# Fitting a nanobody to a Thermoflavifilum receiver domain

A histidine sits on one helix of our target, with an arginine a turn away and a beta strand nearby. The target is a response regulator receiver domain-containing protein from Thermoflavifilum, and the binder is a nanobody. Every structure and binding outcome here is a computational estimate, and none has been measured.

Target sequence: MAQYPLKKIFLIDDDPIHQQIAVLMLQKAEVVKEVISFHEAQAALDYIRAHETEPEALPEVILLDLNMPVMDGWAFLDAFEQIRDGLLASVRIFIYTSSINYHDRLRAHQYPSVTGYLVKPLSREDIQRIADISHS

Starting nanobody: EVQLVESGGGLVQPGGSLRLSCAASGFTGEILMLAWFRQAPGKEREFVAESARNWEEFYGASVVGRFTMSRDDSKNTVYLQMNSLRAEDTAVYYCAALVRISPRKPDMYWGQGTLVTVSS

This is the structural model for those sequences.
């Protein structure tokens, strides 16, 4: 059977088209066994809190959009940093956004859980960077 | 007191190479990111390169493939290797650091700059 570099990725993005494109790209590249989509950041947080001691339910990688209604990506990061302990301390976040503003990239450096800044759409290089998390 | 000291600037011919250094000292916090910026006469400051622990190095579009950033953590020093230099690379080059001094939120610190002139 195919052996995927990663078991689980969470994709947090309110745009259904961006969601579909990213899921397809990750699956065709055979980077991850399962992608779980959240169209609202709060729903992702609620799920993570409910499963914070269950390794099989937690992602190895989160792809996080910045521009979302109600709770944006920054608010998600602030909330996640407050609960990042135990199993959650190993979760890696890639910001995955349309923003090319260097101010947003600079701000991302302030979050310990963030390990990269990816501009939509995913490139071959971006997919390889995500896959490489399995080796760290 | 955070201090950043750039060195290595000078006059170089087009197609030449130059290596800039930036030594960081006098801080009591965590360095989150080190970067190079540049400002040419009459232009706005432009991002050149950044390096952060656990991030891949990132370069501005105008320098990618020609400039390489590296770090020496034992000396708190970053380097910018500039190859295939062009006249449009003429600028004052600034080292910058994003530093977290708990419990304050992170802040940017800047060096005084080093002049690079690319001219025949």
């Amino acid at each position: 059977m195919a052996q995927y570099p990663l078991k689980k990725i969470f994709l947090i993005d309110d745009d259904p088209i961006h969601q579909q494109i990213a899921v397809l790209m990750l699956q065709k590249a055979e980077v991850v066994k399962e992608v779980i989509s959240f169209h609202e950041a709060q729903a992702a947080l609620d799920y993570i809190r409910a499963h914070e001691t269950e390794p099989e339910a937690l992602p190895e990688v989160i792809l996080l959009d910045l521009n979302m209604p109600v709770m944006d990506g920054w608010a998600f990061l602030d909330a996640f940093e407050q609960i990042r302990d135990g199993l959650l301390a190993s979760v890696r976040i890639f910001i995955y956004t349309s923003s090319i503003n260097y101010h947003d990239r600079l701000r991302a450096h302030q979050y310990p859980s963030v390990t990269g800044y990816l501009v939509k759409p995913l490139s071959r290089e971006d997919i390889q960077r995500i896959a490489d998390i399995s080796h760290s | 007191e955070v201090q950043l000291v750039e060195s290595g600037g000078g006059l170089v011919q087009p197609g030449g190479s130059l290596r800039l250094s930036c030594a960081a000292s006098g801080f009591t916090g965590e360095i989150l990111m080190l970067a190079w910026f540049r400002q040419a006469p009459g232009k706005e400051r432009e991002f050149v390169a950044e390096s952060a622990r656990n991030w891949e190095e990132f370069y501005g579009a105008s320098v990618v493939g020609r400039f390489t950033m590296s770090r020496d953590d034992s000396k708190n020093t970053v380097y910018l290797q500039m190859n295939s230099l062009r006249a449009e690379d003429t600028a004052v080059y600034y080292c910058a650091a994003l530093v977290r001094i708990s419990p304050r939120k992170p802040d940017m610190y800047w060096g005084q700059g080093t002049l690079v002139t690319v001219s025949s």

Numbering is sequential along each chain rather than by an antibody scheme. That histidine is the target's His109, and the arginine is its Arg105. In the starting model, the binder's CDR2 meets both through Glu50 and Trp55, while its framework residues Phe37 and Phe47 rest against target Tyr102. Each mutant is made from the running best, initially this starting design, and all mutations are in the binder.

## 1. L32N+F58I

Problem: Is predicted binding impaired by L32N+F58I?

Solution: Yes, impaired, so we keep the starting design. Binder Leu32 in CDR1 only grazes target His109 and Gln110, while binder Phe58 in CDR2 lies against target Arg105. The mutant has no reliable docked model, so we cannot inspect its contacts. A polar Asn or a beta-branched Ile may fit poorly, but we cannot separate the two.

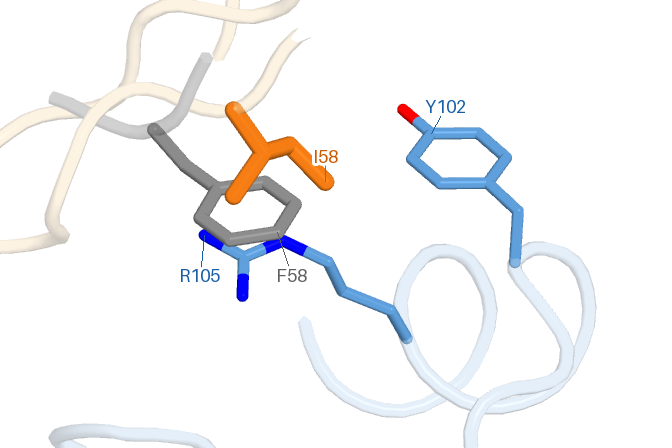
F58I is shown near target Tyr102 and Arg105, with the old side chain gray, the new one orange and target residues blue, as in all close-ups. These views use one predicted model apiece and draw its polar contacts as dashes; the text counts only contacts that most of the models share.

## 2. M33A+N54F+P103R

Problem: Where does M33A+N54F+P103R stand against the running best in predicted binding?

Solution: Ahead, and all three mutations carry forward. Binder Asn54 in CDR2 offers a backbone hydrogen bond to target Thr115, whereas Phe54 packs against the target's Phe94, Thr115, Asp132 and Ile133. Binder Glu56 also gains a backbone pairing with the target's strand at Tyr117.

In the binder's CDR1, Ala33 gives up most of methionine's contact with target His109, and CDR3 position 103 has no consistent contact before or after. Covering a partly hydrophobic patch with a ring is the likeliest benefit, though it is not tested alone.

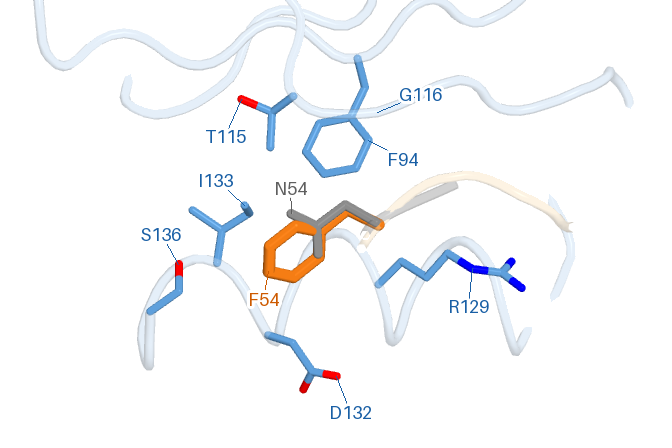
N54F is shown among target Phe94, Thr115, Asp132 and Ile133, with the old binder laid onto the new pose.

## 3. R53D+F54I+R100E

Problem: For R53D+F54I+R100E, in which direction does predicted binding move?

Solution: Steeply downward, with no trustworthy pose. In the running best, binder Arg53 brushes target Thr115 and Ser136, and binder Arg100 in CDR3 hydrogen-bonds to the backbone of target His109 and Gln110. Glutamate cannot replace arginine as a donor there. The mutant also removes the binder's Phe54 ring, so several causes are possible.

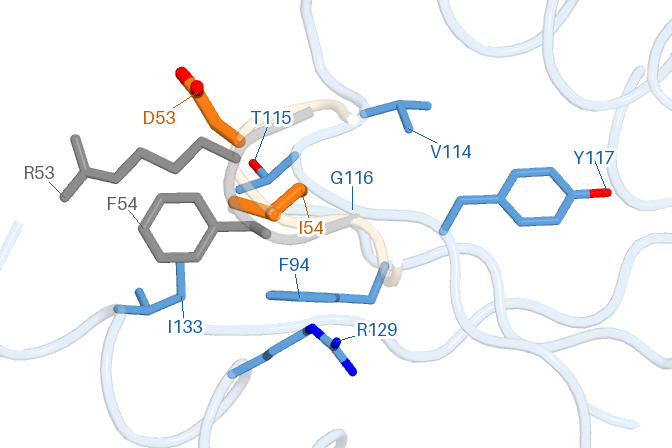
F54I and R53D are shown near target Phe94, Thr115 and Ile133, with the mutant laid onto the earlier design's pose.

## 4. E56D+K105R

Problem: A quick check on E56D+K105R: predicted gain, loss or wash?

Solution: A wash, so the running best stays. Binder Asp56 keeps glutamate's hydrogen bonds to target Arg105, Tyr117 and Val119, and adds a salt bridge to target Arg129. Yet it still holds a negative charge near target Asp126. The binder's residue 105 only skims target Gln110 as either Lys or Arg, and binder Arg100 loses its bond to the target's His109 backbone. An extra salt bridge need not bring a net gain.

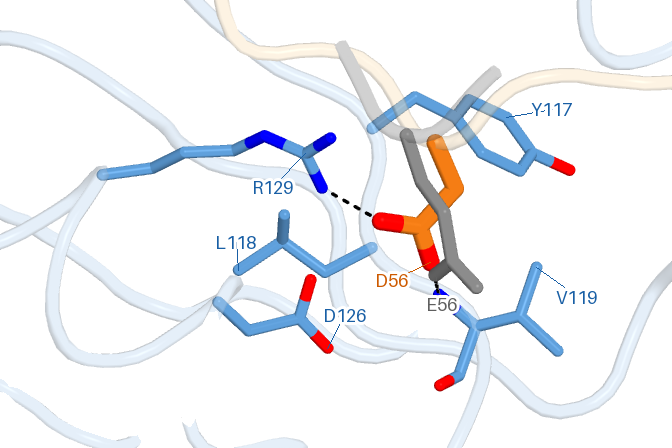
E56D is shown beside target Tyr117, Val119, Asp126 and Arg129.

## 5. E50T+F54H+W55N

Problem: Is binding expected to suffer with E50T+F54H+W55N?

Solution: Yes, severely, and no dependable pose emerges. In the running best, binder Glu50 forms a salt bridge with target Arg105 and a hydrogen bond with target His109. Binder Trp55 spans the target's helix at Arg105, Ala108 and His109 and its strand at Gly116 and Tyr117. Thr lacks the charge, Asn lacks the broad surface, and His is more polar than Phe. Together these mutations probably dismantle the core of the interface.

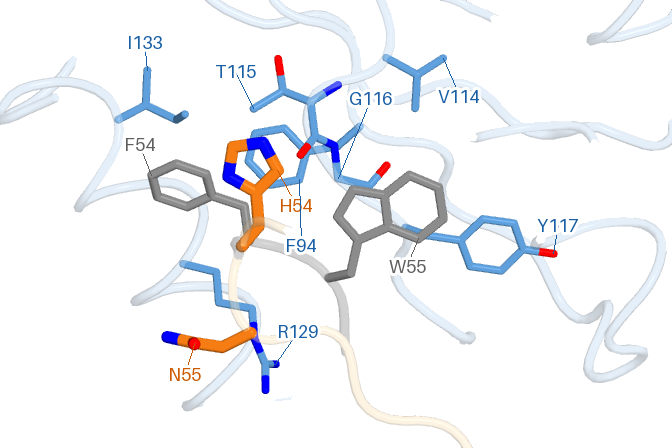
W55N and F54H are shown near target Phe94, Val114, Thr115 and Tyr117, with the mutant laid onto the earlier design's pose.

## 6. A52E+W55D+E56F

Problem: Where would you place A52E+W55D+E56F relative to the running best in modelled binding?

Solution: Far behind, with no credible docking. Binder Ala52 lies at the fringe of target Arg105 and His109, where Glu adds bulk and charge. Asp replaces the binder's Trp55 ring with a small acid, and Phe at 56 has no side-chain hydrogen bond to offer the target's strand. Both mutants lacking Trp55 fare badly, which suggests it matters without isolating its effect.

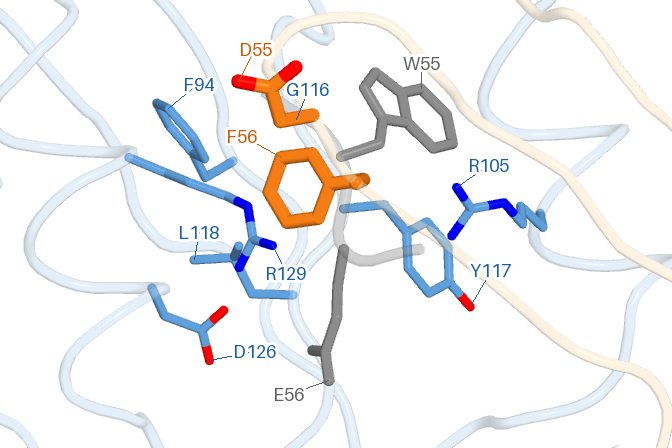
E56F and W55D are shown near target Arg105, Tyr117 and Asp126, with the mutant laid onto the earlier design's pose.

## 7. E56T+P106V

Problem: Which way, if at all, does E56T+P106V shift computed binding?

Solution: Sharply upward, and both mutations join the running best. Binder Glu56 holds its charge close to target Asp126. Neutral Thr56 hydrogen-bonds to that aspartate instead, keeps the backbone pairing with target Tyr117, and adds another bond to the Tyr117 backbone. Turning repulsion into a hydrogen bond plausibly explains why this mutant advances where the Asp56 mutant does not.

Binder Val106 in CDR3 rests on target Gln110 just as proline does, though it may still contribute. Elsewhere, binder Phe54 reaches target Arg129, and binder Arg103 pairs with target Glu81.

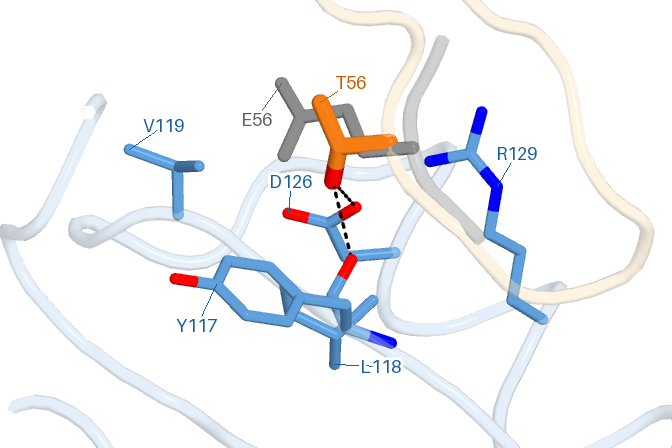
E56T is shown beside target Tyr117, Val119, Asp126 and Arg129.

## 8. F58L+D107E

Problem: F58L+D107E: does the prediction give a gain, a loss or a wash?

Solution: A gain, and we keep both. Binder Leu58 retains phenylalanine's packing against target Ile100, Tyr102 and Arg105 but lets go of target Asn101. Binder Thr56 now also leans on target Val119, while CDR3 position 107 makes no lasting contact as either acid. Leucine may sit more comfortably here, but the contacts do not clearly explain the gain.

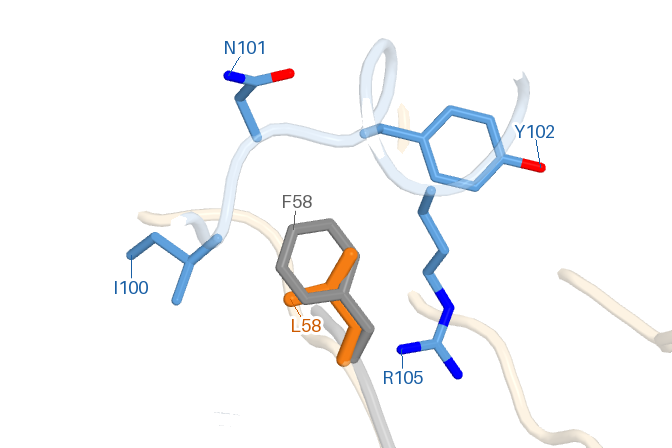
F58L is shown against target Ile100, Asn101, Tyr102 and Arg105.

## 9. A33V+T56P

Problem: Does A33V+T56P impair predicted binding?

Solution: Yes, greatly. Binder Val33 makes fuller contact with target His109 than alanine does. Proline, however, has neither a backbone NH nor a hydroxyl, and binder position 56 loses its bonds to target Tyr117, Val119 and Asp126, though it now touches target Arg129. Binder Phe54 also comes away from target Phe94, Thr115 and Arg129. The broken strand pairing probably outweighs the added packing.

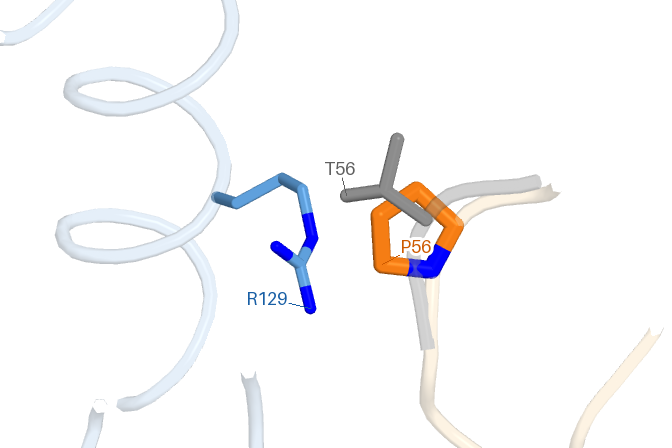
T56P is shown near target Arg129, with the old binder laid onto the new pose.

## 10. A52G+L58M+L98K

Problem: In predicted binding, is A52G+L58M+L98K ahead of the running best, behind it or level?

Solution: Far behind, and the pose moves. Binder Leu98 in CDR3 packs against target Leu106 and His109. Lys98 abandons that leucine and bonds to the backbone of target Val114. Binder Met58 lacks leucine's contact with target Tyr102, and binder Gly52 grazes target Arg129 rather than Arg105 and His109. Putting a charge into a hydrophobic contact may drive the shift, but the extra flexibility of Gly and Met could also contribute.

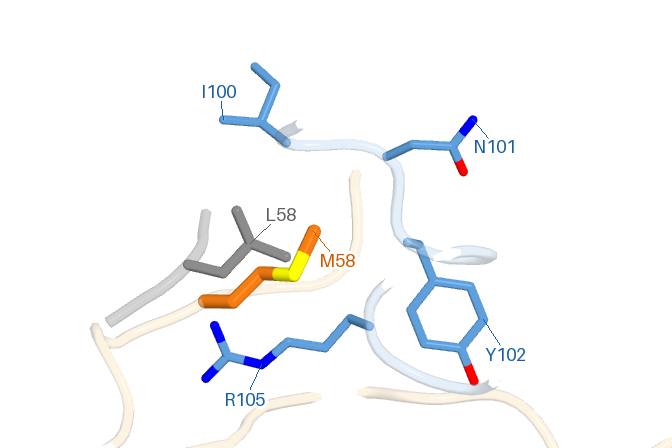
L58M is shown near target Ile100, Asn101, Tyr102 and Arg105.

## 11. F54G+E57P

Problem: For F54G+E57P, what is the direction of any change in modelled binding?

Solution: Downward, by a wide margin. With no side chain, binder Gly54 leaves the target's Phe94 and Ile133 patch uncovered. Binder Pro57 gives up glutamate's salt bridge to target Arg129, and the neighbouring Thr56 loses its bonds to target Tyr117. Either mutation could be unsettling CDR2.

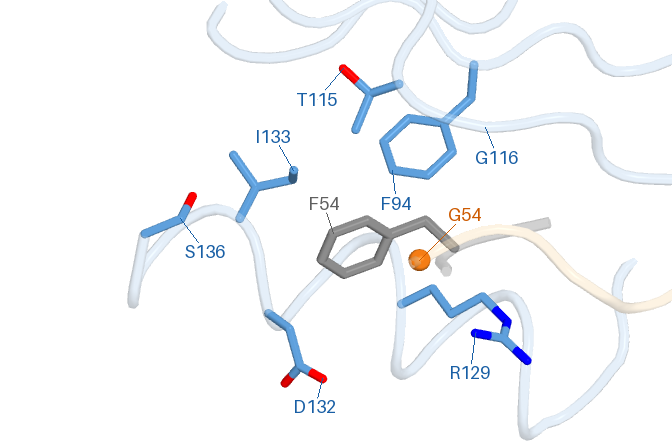
F54G is shown near target Phe94, Thr115, Arg129 and Ile133.

## 12. A35P+R104W

Problem: Now A35P+R104W: expected gain, loss or wash?

Solution: Gain, and both mutations enter the running best. Binder Arg104 in CDR3 merely brushes target Gln110, whereas Trp104 lies against target Glu81 and Pro112. An indole suits a proline ring and the carbon stem of a glutamate, so this added surface is a plausible cause. Binder Pro35 in CDR1 comes just within reach of target Tyr102, which alanine does not, and may help too.

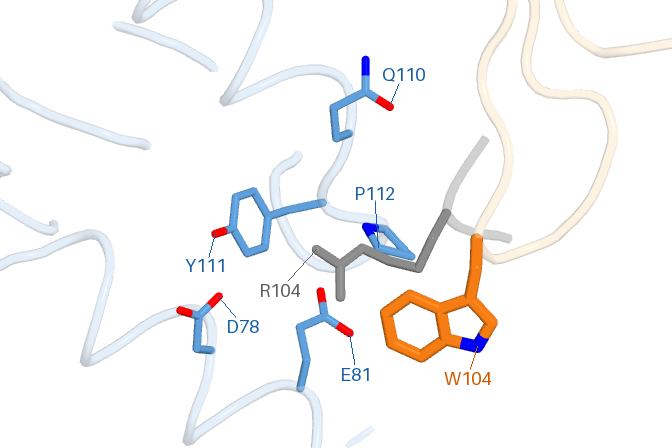
R104W is shown near target Glu81, Gln110 and Pro112.

## 13. P35A+F54G

Problem: Is computed binding impaired by P35A+F54G?

Solution: Yes, heavily, so the running best stands. Restoring binder Ala35 removes only a glancing contact with target Tyr102. Binder Gly54 trades the ring's close packing, and a backbone bond to target Tyr117, for faint contacts. Glycine now fares badly even with binder Glu57 intact, which points more firmly to the missing ring.

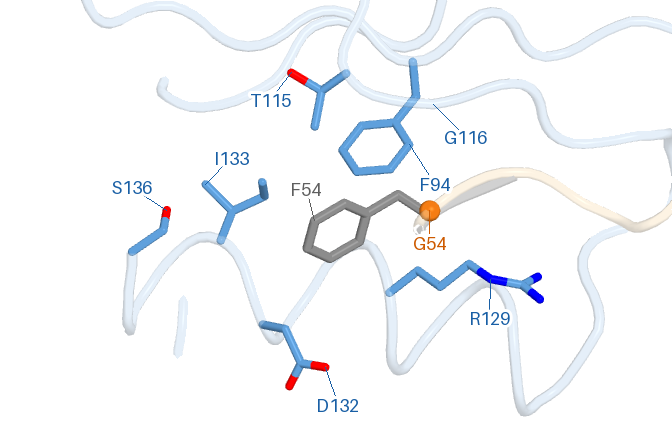
F54G is shown beside target Phe94, Thr115, Asp132 and Ile133.

## 14. F54I+R103T

Problem: Where does the prediction put F54I+R103T relative to the running best?

Solution: A long way behind. Binder Ile54 still packs against target Phe94 and Thr115, but misses target Arg129, Asp132 and Ile133 and loses the backbone bond to Tyr117. Binder Thr103 removes a positive charge near target Arg84, yet gives up most of arginine's contact with target Pro112. Hydrophobicity alone seems insufficient at 54, where reach and flatness probably count, although the second mutation may share the cost.

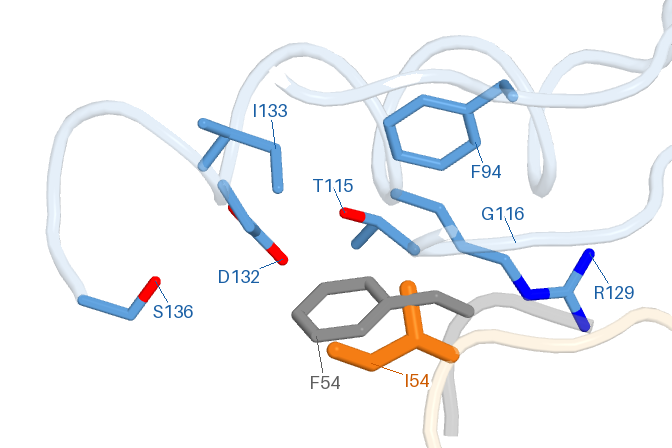
F54I is shown among target Phe94, Thr115, Arg129 and Ile133.

## 15. T56G+V106P

Problem: With T56G+V106P, does predicted binding go up, go down or hold?

Solution: It goes far down. Binder Gly56 preserves the backbone bonds to target Arg105 and Tyr117, but loses threonine's further bonds to target Tyr117, Val119 and Asp126, along with its packing on Val119. Binder Pro106 still meets target Gln110, although binder Trp104 slips off target Glu81. Backbone pairing seems to need threonine's side chain too, though a preference for valine at 106 remains possible.

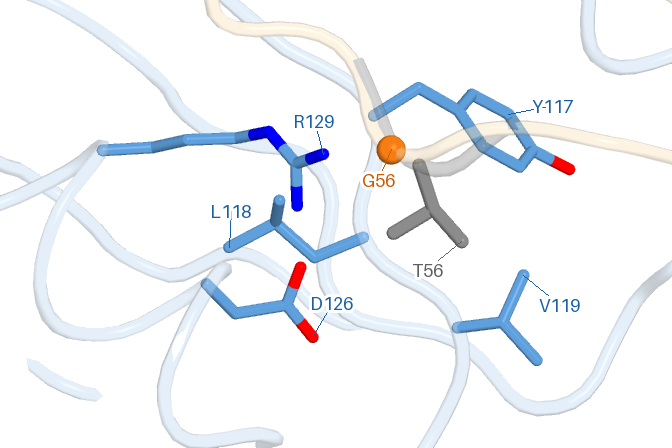
T56G is shown beside target Tyr117, Val119, Asp126 and Arg129.

## What the target wants

The best design overall is mutant 12, which carries M33A+A35P+N54F+E56T+F58L+P103R+R104W+P106V+D107E. It is predicted to bind far better than the start, with a confidently modelled interface.

Final nanobody: EVQLVESGGGLVQPGGSLRLSCAASGFTGEILALPWFRQAPGKEREFVAESARFWTELYGASVVGRFTMSRDDSKNTVYLQMNSLRAEDTAVYYCAALVRISRWKVEMYWGQGTLVTVSS

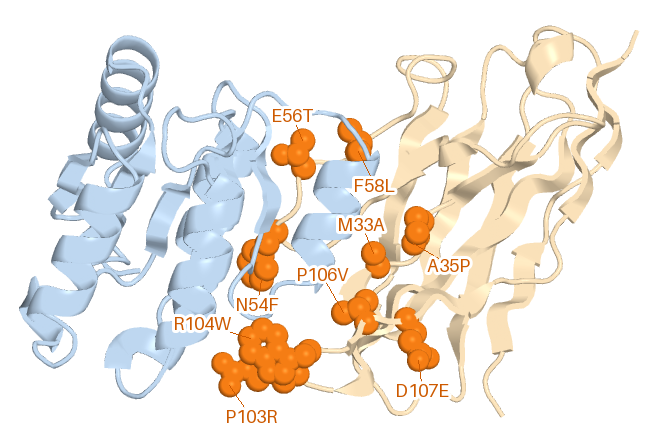
The final complex is shown with the target pale blue, the binder pale orange and side chains that differ from the start as orange spheres.

The predictions favor an interface built on the binder's CDR2. Position 54 suits a flat hydrophobic ring over target Phe94 and Ile133, and Trp55 bridges the target's helix and strand. Position 56 suits a small, neutral hydroxyl side chain that bonds to target Asp126 while its backbone pairs with target Tyr117. Glu50 supplies an acid for target Arg105, and Leu58 joins Phe37 and Phe47 around target Tyr102.

In the binder's CDR3, the favored design has hydrophobic Leu98 against target Leu106, Arg100 donating to the target's His109 backbone, and Trp104 over target Pro112.

The predictions argue against shrinking the rings at binder positions 54 and 55, placing an acid, proline or glycine at 56, or putting a charge at 98. Because every mutant changes several residues at once, each of these preferences remains an inference.